Biochemist: The target is a bacterial GntR family transcriptional regulator.

Target sequence: MEKLKLDIVTGKYLPGDKLPSVRDLANEASVNPNTMQRAFSELEREGLVYTQRTNGRFITEDTDLIDLLKQKMAFDSISQFLKSMQQLGFSGEETLQMLREALKEETA

Starting binder: SSKERLERSIKDLKKLIKFLKKQLKQSKKRLKEKGGKMSESSKKLLIEVIEELEKIIKILEAILKSLEKKRKSQ

Structural biologist: All structures and binding effects here are computed estimates that experiments would have to confirm.

Biochemist: Characterise the effect of the binder substitutions E48F and E52K.

Structural biologist: Unfavourable: predicted binding suffers. Both sit on helix 2, where E48 forms a salt bridge with target K72, and E52 packs against target F75 and hydrogen-bonds to S79. Losing those polar contacts may hurt, but the variant cannot be placed reliably.

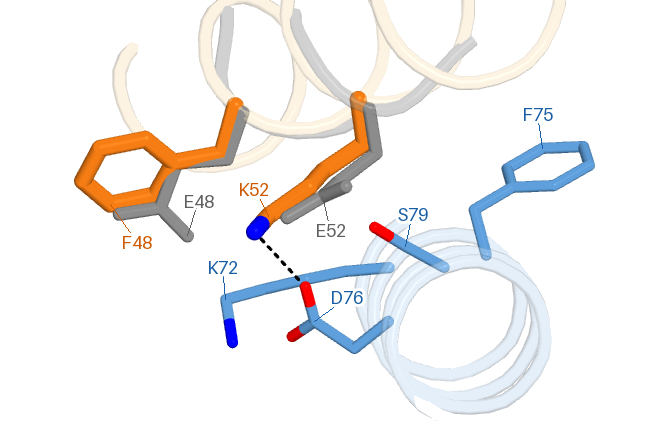
E48F and E52K, with old side chains gray, new ones orange, and target K72, F75, D76 and S79 blue. In every panel, a dashed line is a polar contact in that particular model; the text follows the consensus of the predictions, so the two can differ.

Biochemist: Explain what L45R and K70R do to binding.

Structural biologist: They are predicted to impair it. On helix 2, L45 nestles against target L65, L68, L69 and K72, while K70 pairs with target E93. The new pose is uncertain; I suspect a charge suits that leucine patch poorly.

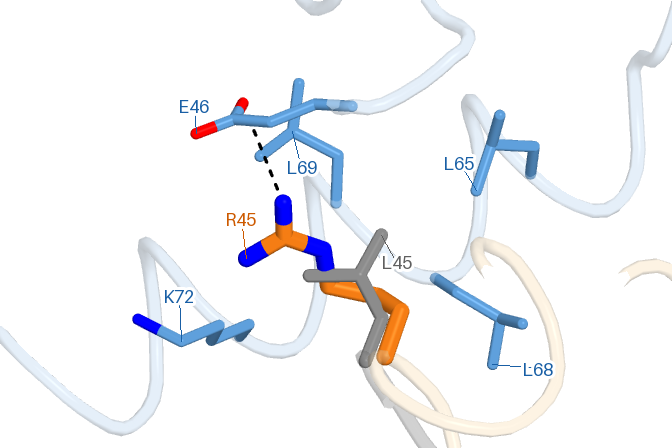
L45R beside target L65, L68, L69 and K72.

Biochemist: Is the L13M, L46Y, I59M variant a stronger binder?

Structural biologist: No, it is predicted to be weaker. L13 on helix 1 meets target L96, while L46 and I59 on helix 2 meet target L68 and L82. Reshaping these hydrophobic contacts may spoil their fit, though no dependable structure shows how.

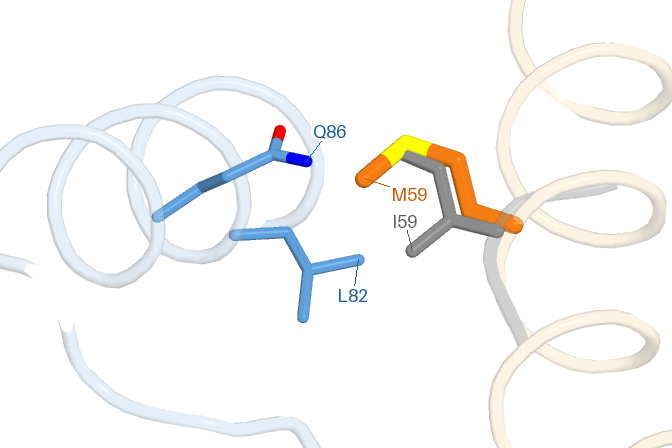
I59M laid onto the earlier design's pose, with target L82 and Q86.

Biochemist: How would E4A and E52A change the interaction?

Structural biologist: They likely wouldn't, by the predictions. E4 on helix 1 has no lasting target contact. Removing E52 sacrifices contacts with target F75 and S79 but takes a negative charge away from target D76. Those effects might cancel, although the pose is unresolved. The starting design remains the incumbent.

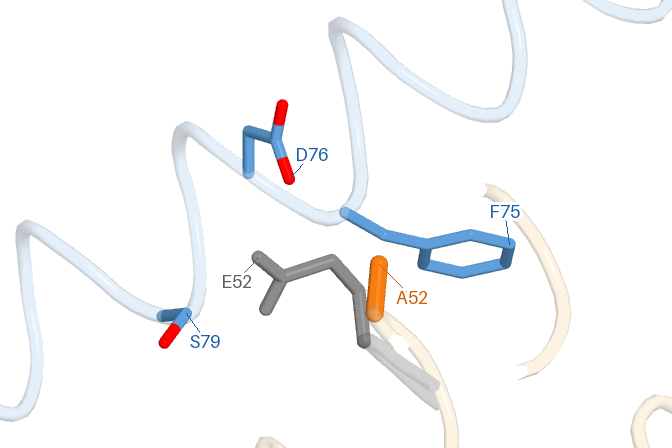
E52A with target F75, D76 and S79.

Biochemist: What's the verdict on R8V, L45R, E52A and L53I?

Structural biologist: Unfavourable, with weaker predicted binding. Binder R8 lies near the like-charged target R100, and binder L53 rests on target F75. Arginine at the leucine patch is again a suspect, but simultaneous changes and an uncertain pose prevent assigning blame.

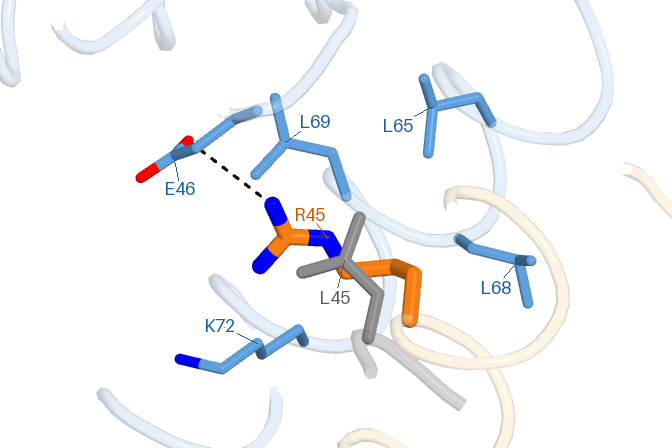
L45R with target E46, L65, L68, L69 and K72.

Biochemist: Characterise the effect of S27V, E48D and L53Y.

Structural biologist: Unfavourable: computed binding suffers. S27 on helix 1 only grazes target Q71. The shorter aspartate might reach target K72 less easily, and tyrosine might crowd target F75, but there is no trustworthy pose to check.

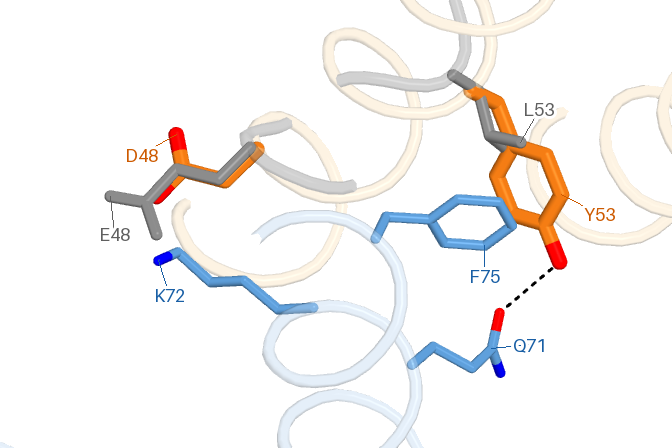
L53Y and E48D with target Q71, K72 and F75.

Biochemist: Explain what R5Y and E52H do.

Structural biologist: They impair predicted binding. R5 on helix 1 just brushes target Q97. Histidine removes the negative charge near target D76 but may fit poorly beside F75 and S79; its placement is unclear.

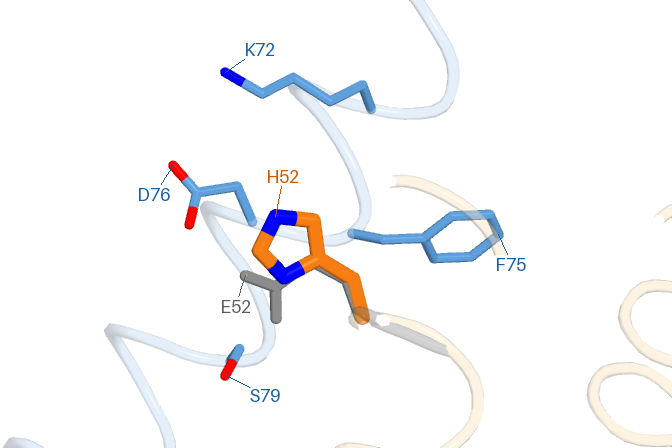
E52H with target K72, F75, D76 and S79.

Biochemist: Is the S39N, S42D variant stronger?

Structural biologist: No, it is modelled as weaker. Loop residue S39 and helix 2 residue S42 both skim target D62. Aspartate could repel that carboxylate, though the variant's position is in doubt.

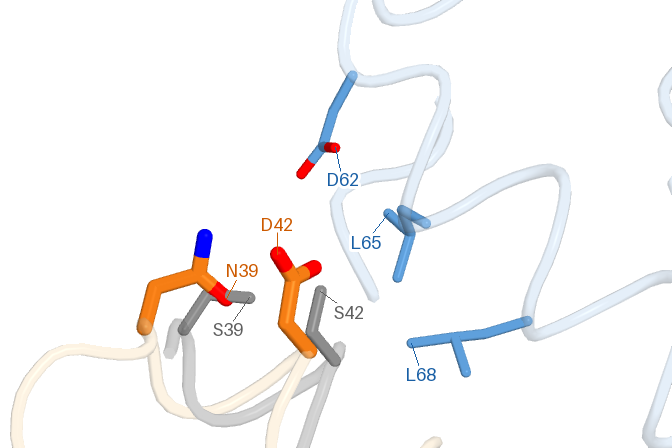
S42D and S39N with target D62, L65 and L68.

Biochemist: How would S42A and L67M change the interaction?

Structural biologist: No real change is expected, so the incumbent stays. S42 has little contact to lose, and methionine might lie against target E93 much as L67 on helix 2 does. Without a reliable pose, that is conjecture.

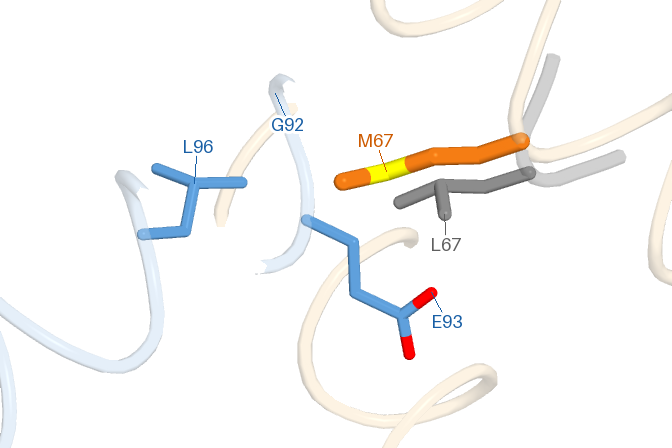
L67M with target G92, E93 and L96.

Biochemist: What's the verdict on I59Q and Q74M?

Structural biologist: Favourable: predicted binding improves greatly, making this the incumbent. Q59 packs against target L82 as isoleucine did, and the binder's terminal residue 74 has no steady contact either way. Binder S41 gains packing with target L65, while binder S9 loses its hydrogen bond to target R100. These contacts don't explain so large a gain.

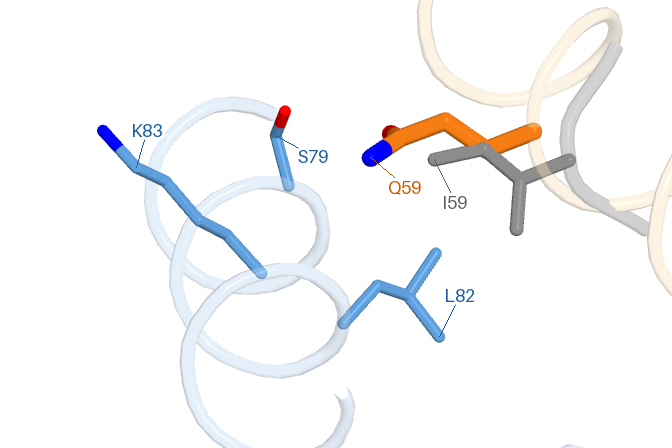
I59Q with target S79, L82 and K83.

Biochemist: Characterise the effect of adding R8Q and K15E.

Structural biologist: Favourable: modelled binding improves, and both helix 1 substitutions are kept. R8 presses against target R100, whereas neutral Q8 hardly reaches it, plausibly easing repulsion. Position 15 makes no steady contact before or after, but its contribution cannot be separated.

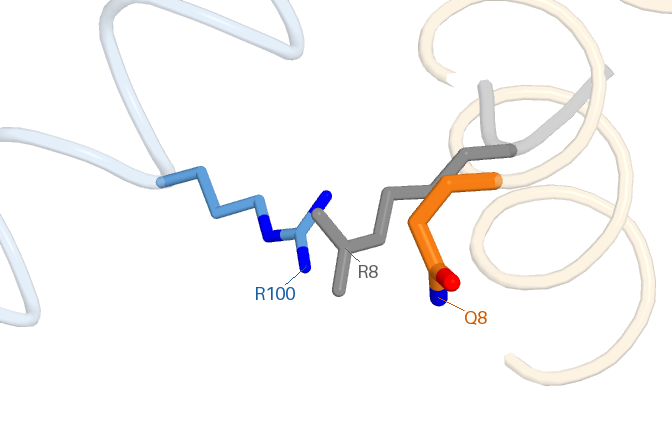
R8Q beside target R100.

Biochemist: Explain what Q23K, S41P and S42K do.

Structural biologist: They enhance predicted binding, giving a new incumbent. Where serine made only glancing contact, K42 forms salt bridges with target D62 and D64 and lies against L65 and L68. Lysine's charged tip and hydrocarbon stem seem suited to acids bordering leucines. P41 packs against target E46, replacing a hydrogen bond to its backbone, and K23 on helix 1 newly reaches target F75. Any of these could help, although binder L45 loses target L65.

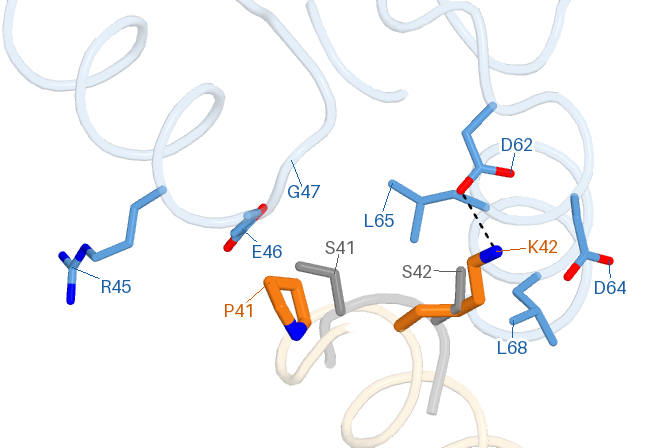
S42K and S41P with target E46, D62, D64, L65 and L68.

Biochemist: Is the L6Q, Q8K, K42P, Q59M variant stronger?

Structural biologist: No, it is predicted to be far weaker, and its pose is unreliable. Proline cannot make K42's salt bridges and may distort the helix, while K8 restores a positive charge near target R100. The trial also alters L6, which grazes target E93, and Q59, against target L82, so the cause is not isolated.

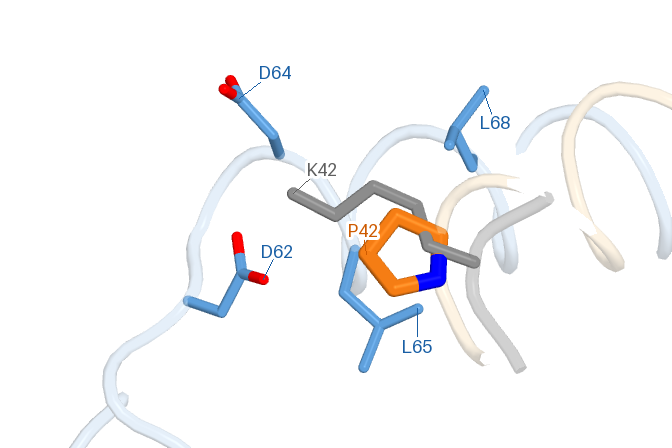
K42P with target D62, D64, L65 and L68.

Biochemist: How would L45I and E52N change the interaction?

Structural biologist: They would be expected to weaken it. I45 keeps target L68 and K72 but loses L69, perhaps because it branches closer to the backbone. N52 hydrogen-bonds to target D76 but gives up glutamate's packing and its bond to target S79. Binder K55 now bonds to that serine, apparently without compensating.

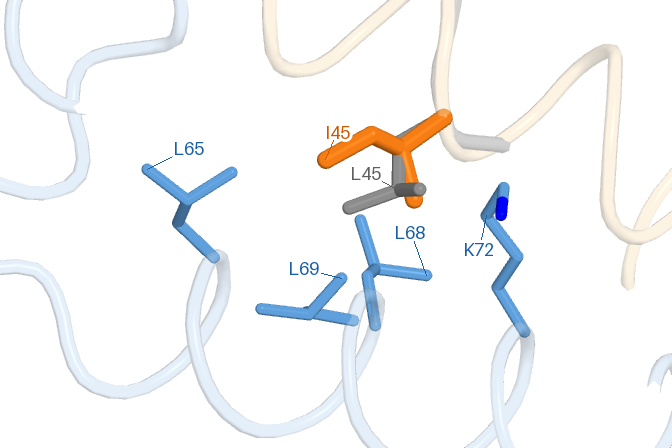
L45I with target L65, L68, L69 and K72.

Biochemist: What's the verdict on R5K, S27A, E52A and I63M?

Structural biologist: Favourable: computed binding improves, and this becomes the incumbent. A52 only brushes target F75 and D76, with the charge conflict gone, while binder Q59 now packs against target S79 and hydrogen-bonds to its side chain and backbone. Alanine may free that serine for glutamine, which was absent from the earlier E52A trials. Binder position 5 stays marginal, 27 makes no steady contact, and 63 still meets target G92, but no substitution can take sole credit.

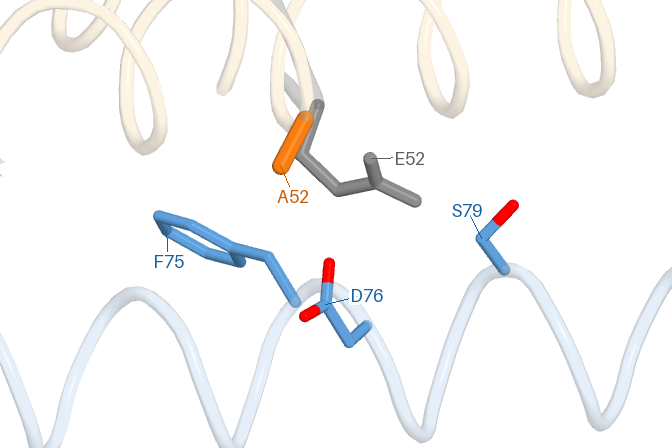
E52A beside target F75, D76 and S79.

Biochemist: Characterise the effect of D12L and L53F.

Structural biologist: Unfavourable: predicted binding suffers badly. On helix 1, D12's salt bridge to target R100 gives way to faint leucine contacts. F53 still meets target F75, but binder V49 loses that ring and binder L60 loses target L82, suggesting that the added bulk disturbs neighbouring packing.

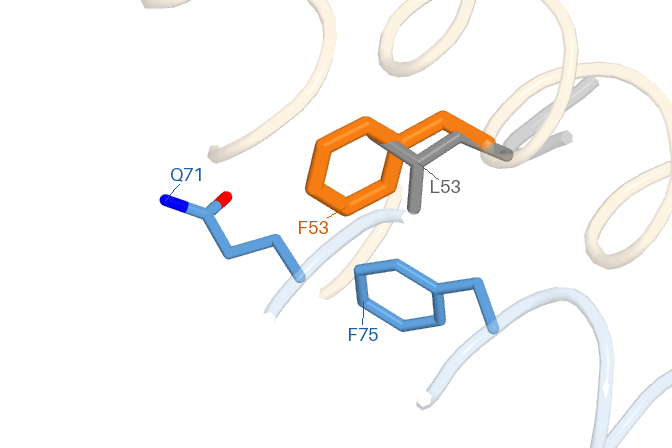
L53F with target Q71 and F75.

Biochemist: Explain what R30K, L53F and I56D do.

Structural biologist: They severely impair modelled binding. K30 preserves the salt bridge to target D64, and F53 stays against target F75. But I56 on helix 2 fits against target F75, I78 and S79, which aspartate scarcely touches, and binder Q59 loses part of its hold on S79. A charge on this largely hydrophobic surface is probably costly, despite some new packing elsewhere, though L53F may share the blame.

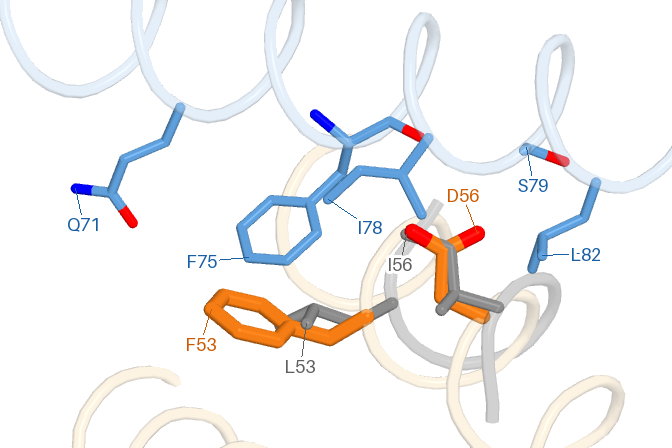
I56D and L53F with target F75, I78 and S79.

Biochemist: Is the K42E, Q59H variant stronger?

Structural biologist: No, the prediction is much weaker binding. E42 puts a negative charge beside target D62 and D64, where lysine made salt bridges. H59 retains target L82 but loses the hydrogen bonds to S79. Both losses plausibly matter.

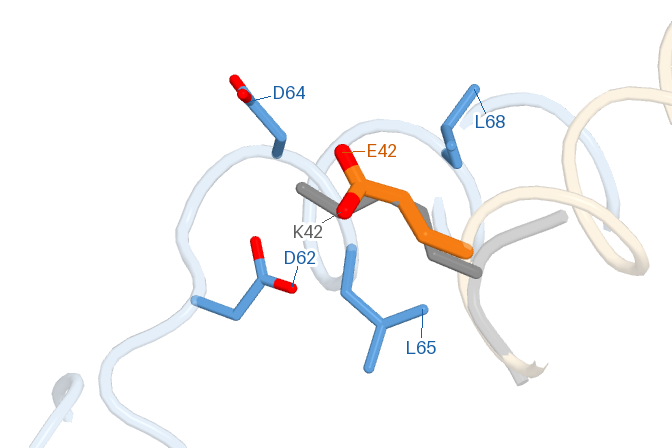
K42E with target D62, D64, L65 and L68.

Biochemist: How would E48I and L60A change the interaction?

Structural biologist: They are predicted to weaken it greatly. I48 lies against target K72 as glutamate did, but alanine at 60 on helix 2 loses leucine's contact with target L82. Binder Q59 also loses its bond to the backbone of target S79, and binder K42 slips off target L68. Leucine may therefore support the wider interface, although E48I could contribute to the loss.

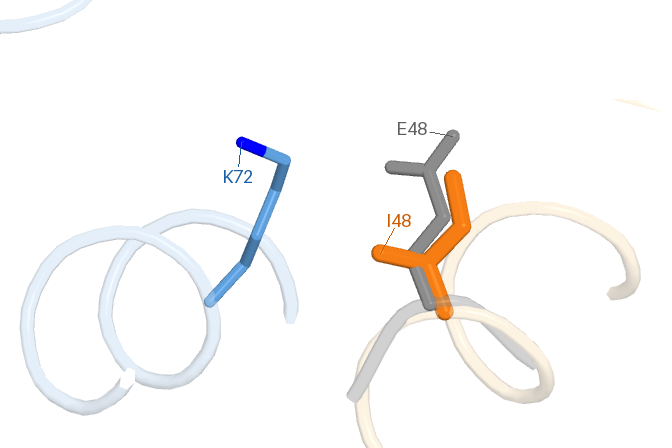
E48I beside target K72.

Biochemist: Which design comes out best overall?

Structural biologist: The incumbent carrying R5K, R8Q, K15E, Q23K, S27A, S41P, S42K, E52A, I59Q, I63M and Q74M. It is predicted to bind far better than the start, with a confidently modelled interface.

Final binder: SSKEKLEQSIKDLKELIKFLKKKLKQAKKRLKEKGGKMSEPKKKLLIEVIEALEKIIKQLEAMLKSLEKKRKSM

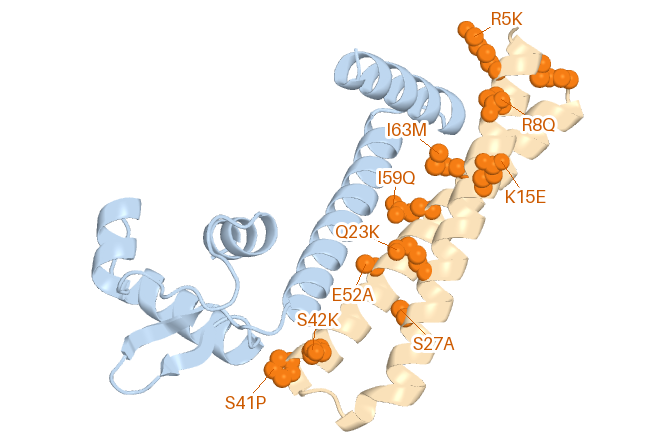
The final complex, with the target pale blue, the binder pale orange and side chains that differ from the start as orange spheres.

Biochemist: What does this target want from a binder?

Structural biologist: The predictions favour an aliphatic face along helix 2: L45 and L46 at the target's leucine patch, V49, L53 and I56 around target F75, and L60 against target L82. Beside that face, they favour glutamine at 59, hydrogen-bonding to target S79, together with a small, neutral residue at 52. Complementary charges surround this core, with binder K42 at target D62 and D64, R30 at target D64, D12 at target R100 and K70 at target E93.

They argue against putting charge at binder positions 45 or 56, an acid or proline at 42, or an aromatic ring at 53, and against removing the acid at 12 or shortening L60. Because every trial combines substitutions, these preferences remain inferences.